Designing a minibinder against a GAF domain-containing protein

The target is a GAF domain-containing protein from the Alteromonas/Salinimonas group.

Target sequence: MLLTESTVDPFTTLTLALSRNTLSNNDKHVAICRCVKSVIPNASRVSLWKFNQDRTALDCLILQDDTDVIIPDNVVLNATSFPDYFEAILQNQWVVASDARNHAVTQCFNELYFEPNQIYSLLDYIFQDFFKAVGVICCEATGQPVEWTNQDIAALKRIAGITSMFFKE

Starting binder sequence: RSEYDRALAKLPEESREMLSSIMTEFEDAVRAMGFPLSLIDEQYELVGRILRRAVIAGGPEAQSRALREAREAYRRAIAALR

Predicted structure:
């Protein structure tokens, strides 16, 4: 039986999409971002990031805003520039920063990342290969801050779990 | 208690949480897609055997291999739900 996406929930839709061996990595990244945008409407900007081997840098794999899907060239965040964030995300597996510009963990991003991109709120969750951090799913609000709800946080946690089941580069 | 439940109980908590998450995602997909619930029982039997072998072998290498085998079994079963 072939089901349309309209007959199942977005999380199952994502699971089925990621299970397909014929999807390119970029198509899988698009599917993840699309799922996030459908269940976390306050996330005006969604991106996927991959840790380097020693978890001291994050490379951007894909970025989706309301208008475009972009595969960036050489966009990197280094732990030396953002040490409080890297410590928190690796220790706690998530960061919930509705007021990200004043948040102790994320305010380090203000000058080099938040201000140039008009970012005010951040909700991030890692995905992993069992016990090893692989990357981060990043939800951001641009233009003005938003309040991340418990539903938003739970949705991102579940999407990160699904991503973890299939994501291997 | 099934073989899966007994074997699961003998594994460290982090492993138990990961295995439970893997199985829950499979159950949710079977229910959402409307496939026969017997597929869930079959999956628990398969993974139960994987975990039993890991408990018998013992040690962190056997546990790590069992987690990867269970994830692969999940991936295969999901792909078959077309």
């Amino acid at each position: 039986m072939l089901l349309t996406e309209s007959t199942v929930d977005p999380f199952t839709t994502l699971t089925l999409a990621l299970s397909r061996n014929t999807l390119s990595n970029n198509d899988k990244h698009v599917a993840i971002c699309r799922c996030v945008k459908s269940v976390i409407p306050n996330a005006s900007r969604v991106s996927l990031w991959k840790f380097n081997q020693d978890r001291t840098a994050l490379d951007c794999l894909i970025l989706q805003d309301d208008t475009d899907v972009i595969i960036p060239d050489n966009v990197v965040l280094n732990a030396t520039s953002f040490p409080d964030y890297f410590e928190a995300i690796l220790q706690n597996q998530w960061v919930v920063a509705s007021d990200a510009r004043n948040h102790a963990v994320t305010q380090c991003f203000n000058e080099l990342y938040f201000e140039p991109n008009q970012i005010y709120s951040l909700l991030d969750y890692i995905f992993q290969d069992f016990f090893k951090a692989v990357g981060v799913i990043c939800c951001e609000a641009t233009g003005q801050p938003v309040e991340w709800t418990n539903q938003d946080i739970a949705a991102l946690k579940r999407i990160a779990g699904i991503t973890s089941m299939f994501f291997k580069e | 208690r099934s073989e899966y439940d007994r074997a699961l109980a003998k594994l460290p908590e982090e492993s138990r949480e990961m295995l439970s998450s893997i199985m829950t995602e499979f159950e949710d997909a079977v229910r959402a897609m409307g496939f026969p619930l017997s597929l869930i029982d079959e999956q628990y039997e398969l993974v139960g055997r994987i975990l039993r072998r890991a408990v018998i072998a013992g040690g962190p290498e056997a546990q790590s291999r069992a987690l990867r085998e269970a994830r692969e079994a999940y991936r295969r079963a999901i792909a078959a739900l077309r």

All the structures and binding effects described here are predicted by computation, and none has been measured.

The first step is R82Q, at the binder's C-terminal tip, and predicted binding gets stronger. The arginine only grazes target S19 and R20. Glutamine hydrogen bonds to both and to the backbone of target L16, and it rests against L16 and R20. A shorter, uncharged polar side chain may simply be a better neighbor for the target's positive R20. The mutation is carried forward.

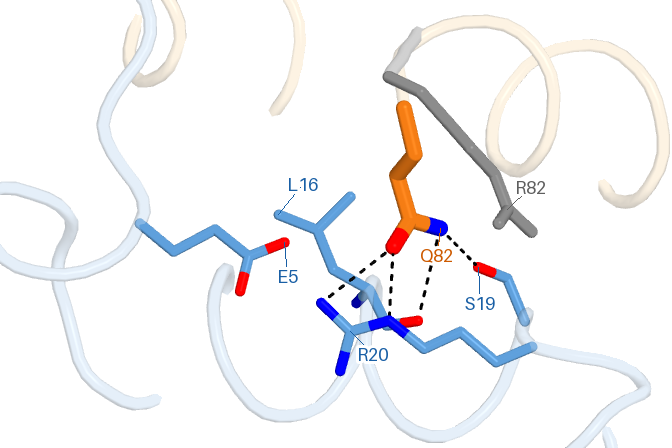
R82Q near target L16, S19 and R20, with the old side chain in gray, the new one in orange and target residues in blue. Here and below, any dashes link polar atoms that lie close in one sampled model; some don't hold up in repeat predictions, and the text doesn't count them.

Next, A32G in the binder's second helix weakens predicted binding. Alanine's methyl group sits against target T12, while glycine only skims target T7, V8 and T12. Binder E25 also loses its packing against target R158 and M165. Glycine probably costs both a small contact and some helix stability, and the alanine stays.

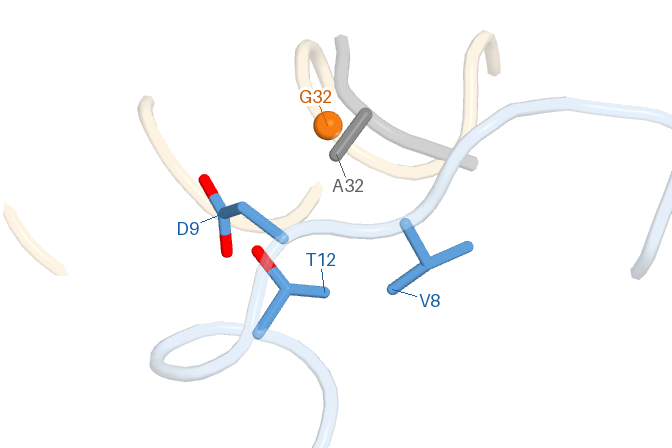
A32G beside target V8, D9 and T12.

With R71K, in the binder's fourth helix, predicted binding is weaker than for the best design so far. Lysine keeps the salt bridge to target D129 and the packing against target F130 and M165, and even adds a hydrogen bond to the backbone of target S164. Farther along the helix, binder I78 loses touch with target S19. These contacts offer no clear explanation, though arginine's broad, flat charged group may fit the site better. R71 is retained.

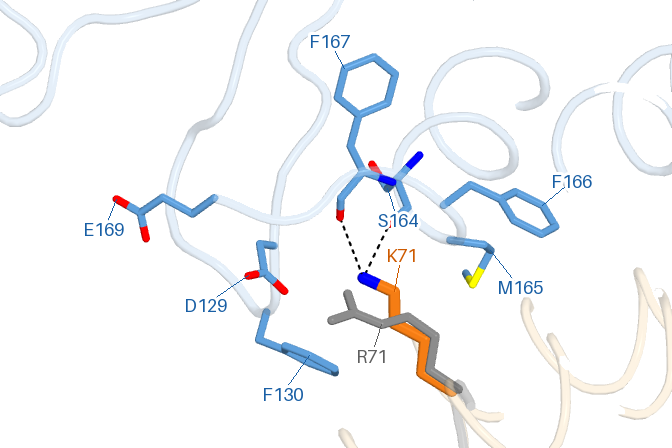
R71K among target D129, F130, S164 and M165.

The pair E27S+Y74R makes predicted binding far weaker and is dropped. Beforehand, binder E27 in the second helix has no stable contact with the target, while Y74 in the fourth lies against target M165 and F166. The mutant cannot be placed reliably on the target, so its contacts are unknown. Putting a charge where an aromatic ring meets a hydrophobic patch is a plausible cause, but the two mutations are not tested separately.

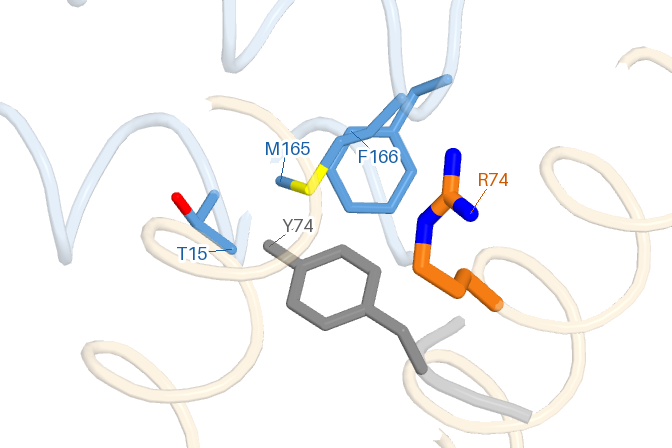
Y74R with target T15, M165 and F166.

Combining A32Y+Q82F gives much weaker predicted binding. The tyrosine still touches target T12 and also reaches target D9. The phenylalanine stays against target L16 and R20 but can form none of glutamine's hydrogen bonds. Both mutations bring a bulky ring to a partly polar surface, and this step cannot divide the loss between them. Neither is kept.

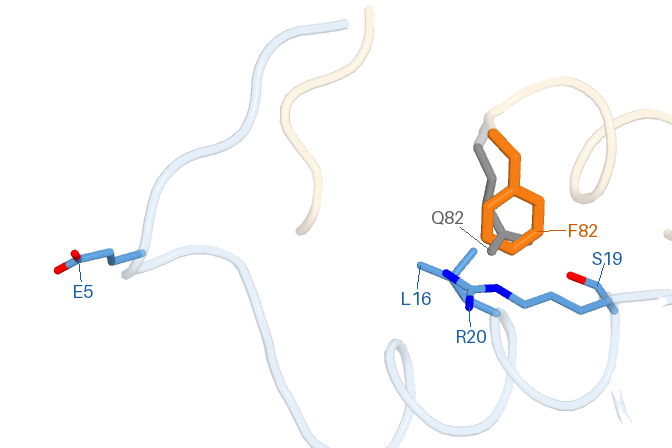
Q82F with target E5, L16, S19 and R20.

R71D reverses a charge in the fourth helix, and predicted binding weakens. Aspartate still touches target F130, but it gives up target M165 and trades the salt bridge with target D129 for one with target K168. Binder M18, E25 and A32 also lose packing against target F131, R158 and T12, respectively. The new ion pair apparently cannot make up for what arginine provides, so R71 stays.

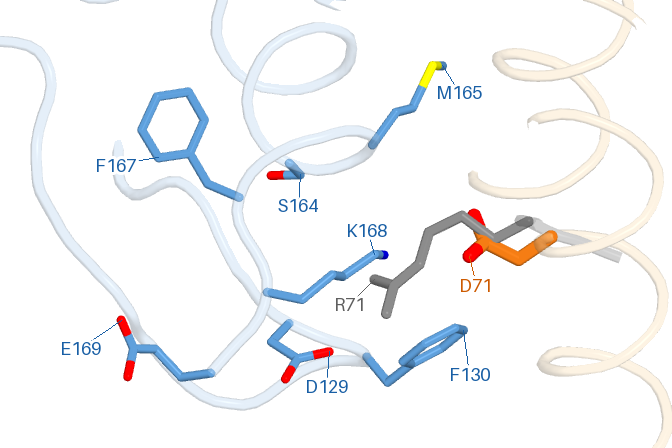
R71D among target D129, F130, M165 and K168.

E25I, in the second helix, makes predicted binding much stronger. Glutamate forms a salt bridge with target R158 and lies against that residue and target I162 and M165. Isoleucine lets go of R158 and keeps the two hydrophobic partners. The likely benefit is that it covers them without the cost of pulling a charged group away from water.

The fourth helix adjusts too: binder I78 picks up target M165 and F166, while binder R71 loses M165 and Y74 loses F166. This variant, carrying R82Q+E25I, becomes the best design so far.

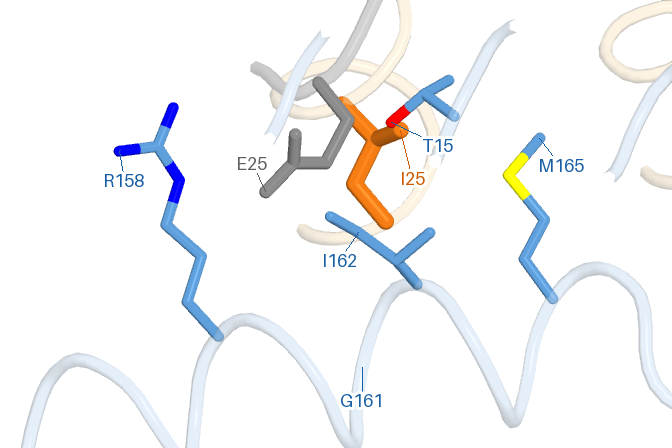
E25I facing target R158, G161, I162 and M165.

F35R, in the loop after the second helix, leaves predicted binding about the same. Neither side chain makes lasting contact with the target, which may be why so drastic a change in chemistry is tolerated. Nearby, binder M33 slips off target T12 at no evident cost. The mutation is not adopted.

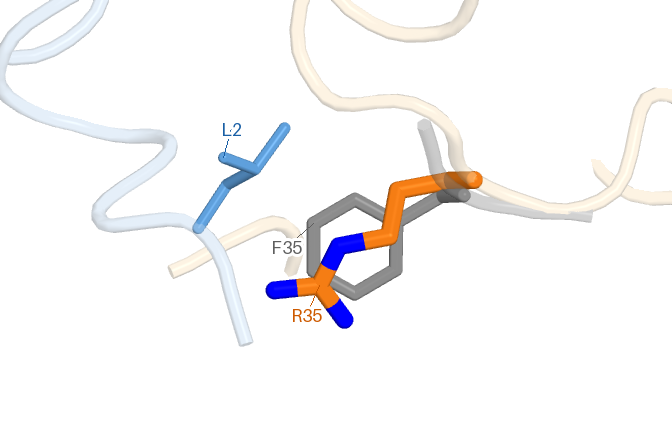
F35R shown with target L2.

After M33E+P60E, predicted binding is far weaker. In the second helix, binder M33 nestles against target L3, T12 and L16, whereas glutamate touches target V8 and L16. Position 60, in the fourth helix, does not engage the target in either form. A charge among hydrophobic side chains is the likelier culprit, although an effect of P60E on the binder's fold cannot be excluded. Both are discarded.

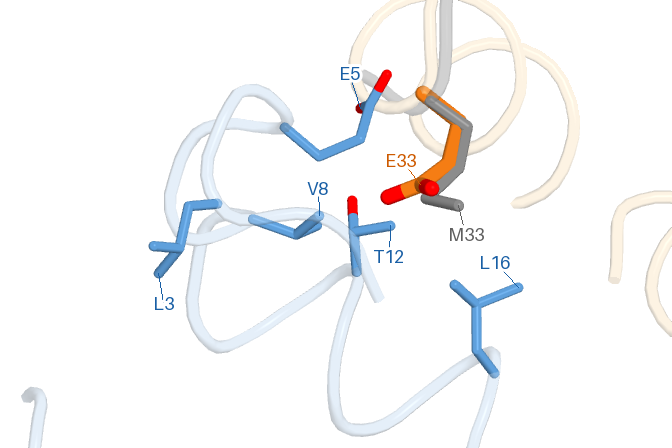
M33E among target L3, V8, T12 and L16.

L81K, at the end of the fourth helix, weakens predicted binding sharply. Leucine only brushes target L16, and lysine finds no steady partner. Binder I78 meanwhile loses target S19 and M165, though binder R71 regains M165. The leucine may matter more for holding its neighbors in place than for its own faint contact, and it remains.

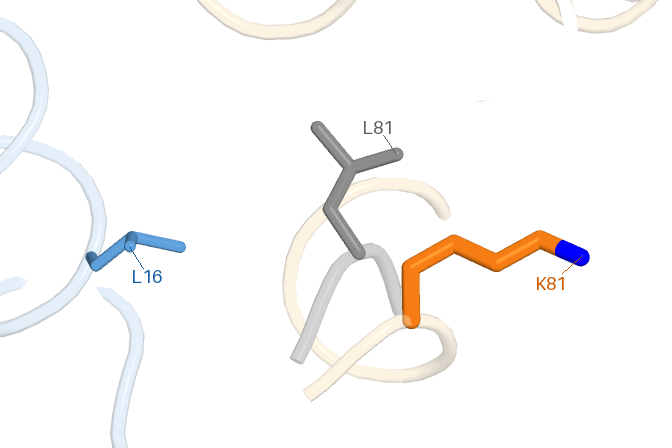
L81K next to target L16.

A79S, in the same helix, has essentially no effect on predicted binding. Alanine and serine each make only glancing contact with target S19, so the added hydroxyl seems to find neither a partner nor an obstacle. The design keeps A79.

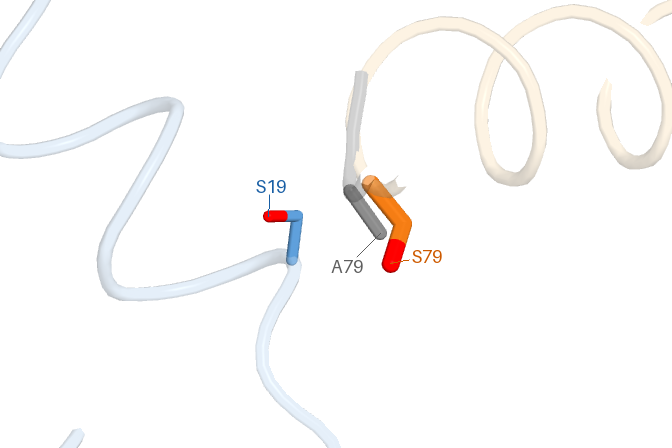
A79S next to target S19.

D28E lengthens an acidic side chain in the second helix by one carbon, and predicted binding becomes much weaker. Both versions form a salt bridge with target R158. Elsewhere, target M165 loses binder I78 and gains binder R71. That modest shuffle does not explain so large a drop, although the shorter aspartate may hold the bridge in a better geometry. D28 is kept.

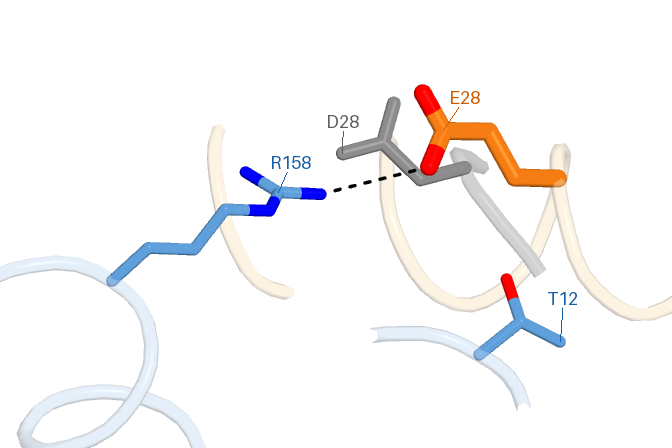
D28E with target T12 and R158.

Q82F, now on its own, leaves predicted binding far weaker than in the best design so far. The ring touches only target L16, losing glutamine's packing against target R20 and its hydrogen bonds to the L16 backbone, S19 and R20. A large nonpolar group appears poorly suited to this polar edge of the site, and it is rejected.

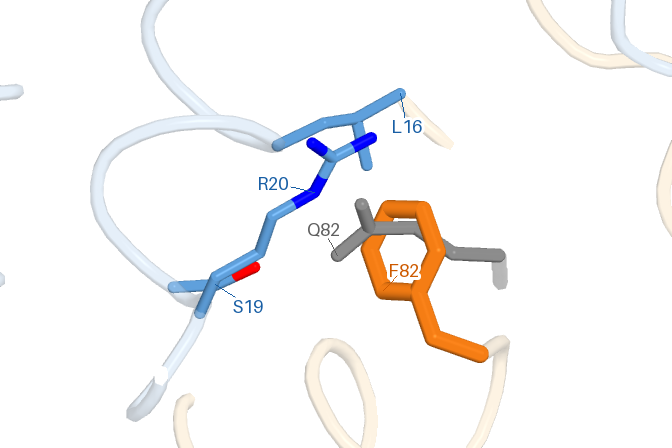
Q82F beside target L16, S19 and R20.

Trimming a side chain with I25A greatly weakens predicted binding. Alanine no longer reaches target I162 or M165. Binder M33, L67 and I78 also lose target T12, F131 and M165, respectively, while binder R71 regains M165 and Y74 regains target F166. Read alongside E25I, this suggests that removing the charge is not enough and that the position needs hydrophobic bulk. Isoleucine stays.

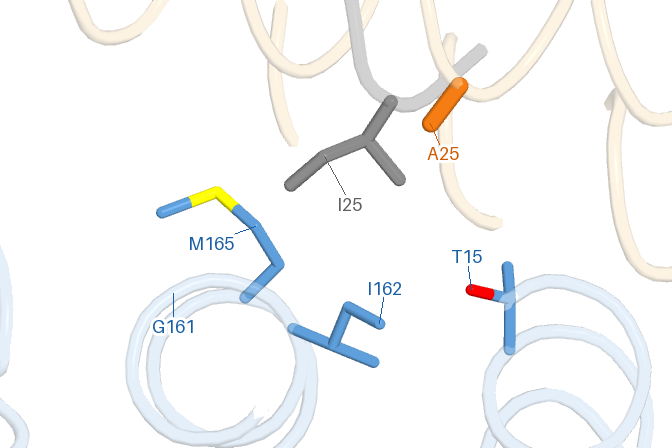
I25A facing target G161, I162 and M165.

With Q82S, predicted binding holds roughly steady. Serine makes only light contact with target L16 and S19 and lacks glutamine's hydrogen bonds, so those bonds seem dispensable. The reading that fits all four residues tried here is that a modest, neutral polar side chain suits the spot better than a large charged or aromatic one. Q82 remains in the design.

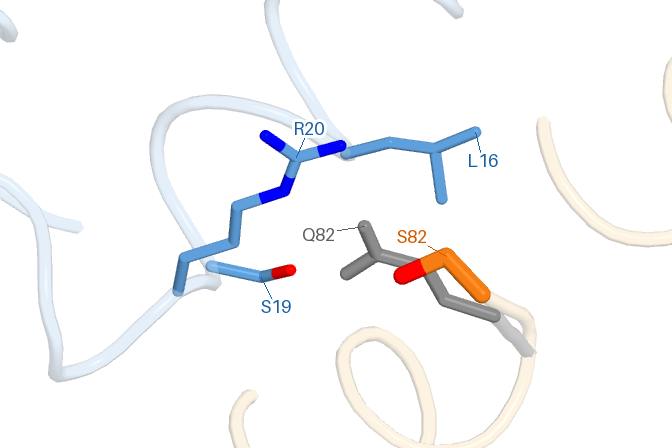
Q82S beside target L16, S19 and R20.

E14R+I22Q, both in the second helix, strengthens predicted binding. The partners do not change: position 14 leans on target F131 and position 22 on target M165, before and after. Arginine can interact favorably with an aromatic ring, and glutamine can pack while leaving its polar tip in water. Still, the contacts do not reveal the cause, and neither mutation can be credited alone. Both are carried forward.

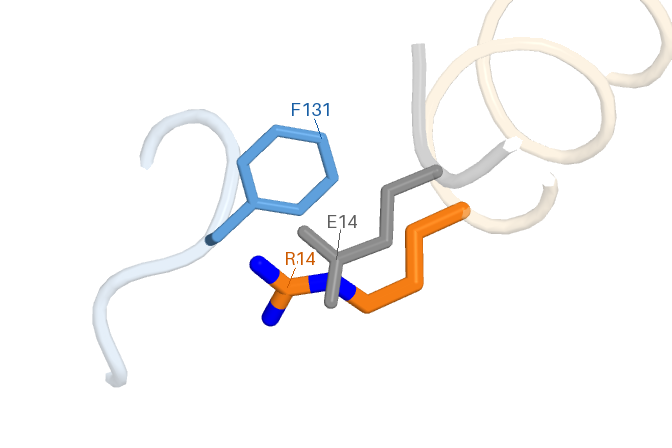
E14R alongside target F131.

F35I brings no real change in predicted binding. Like phenylalanine and arginine at this loop position, isoleucine has no persistent contact with the target, and binder M33 again loses target T12. The position seems to contribute little to the interface, and F35 is left as it is.

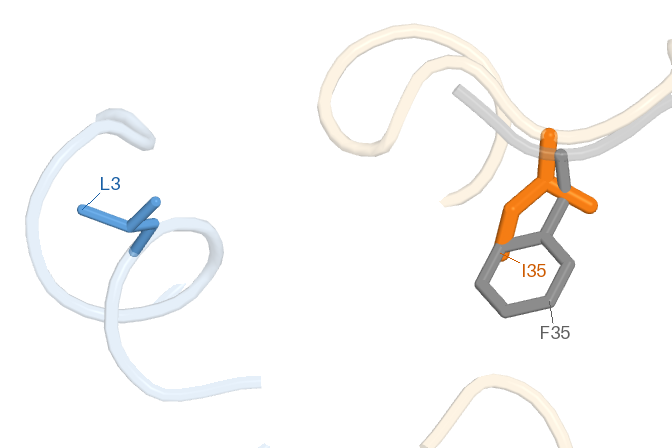
F35I shown with target L3.

R14K swaps one positive side chain for another, and predicted binding is about level with the best design so far. Lysine rests on target F131 just as arginine does, which suggests that arginine's particular shape is not required here. With nothing gained, R14 stays.

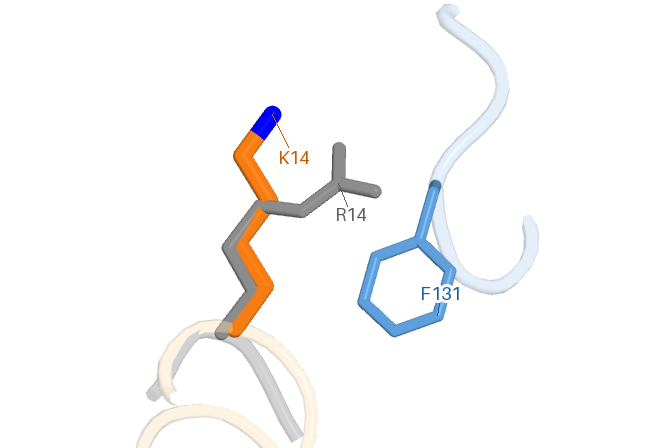
R14K alongside target F131.

The best design overall carries E14R+I22Q+E25I+R82Q. Its predicted binding is far stronger than that of the starting binder, and its interface is modelled with confidence.

Final binder sequence: RSEYDRALAKLPERSREMLSSQMTIFEDAVRAMGFPLSLIDEQYELVGRILRRAVIAGGPEAQSRALREAREAYRRAIAALQ

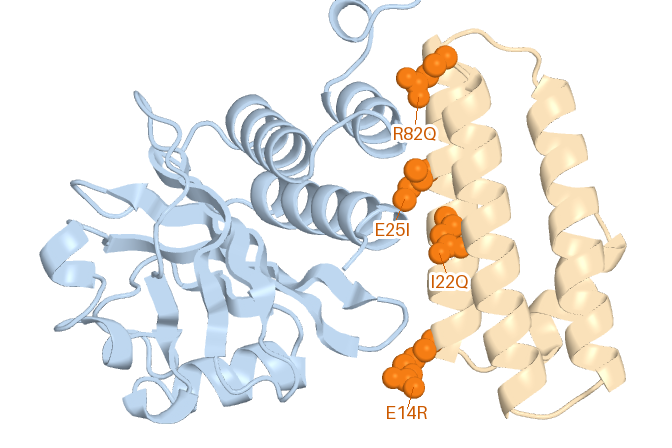
The final complex, with the target in pale blue, the binder in pale orange and the side chains that differ from the start as orange spheres.

Against this target, the predictions favor hydrophobic coverage from the binder's second and fourth helices. Position 25 does best with a substantial nonpolar side chain, here isoleucine, against target I162 and M165. Binder Y74 and I78 share the patch around target M165 and F166, M33 covers target V8, T12 and L16, and M18 and L67 lie on target F130 and F131. Of these supporting residues, M33 and Y74 are changed only in paired mutations, and the others are never varied.

Around that core, the predictions favor specific polar residues: aspartate at binder position 28 for target R158, arginine at 71 for target D129, and glutamine or serine at 82 near target S19 and R20. Arginine or lysine at binder position 14, together with glutamine at 22, is also favored, while positions 35 and 79 tolerate the substitutions tried.

The changes to avoid, by these predictions, are glutamate or alanine at 25, glycine at 32, lysine at 81, phenylalanine at 82, a reversed charge at 71, and probably charges at 33 and 74. Even swaps that preserve charge deserve caution, since D28E and R71K both keep their salt bridges and still weaken predicted binding.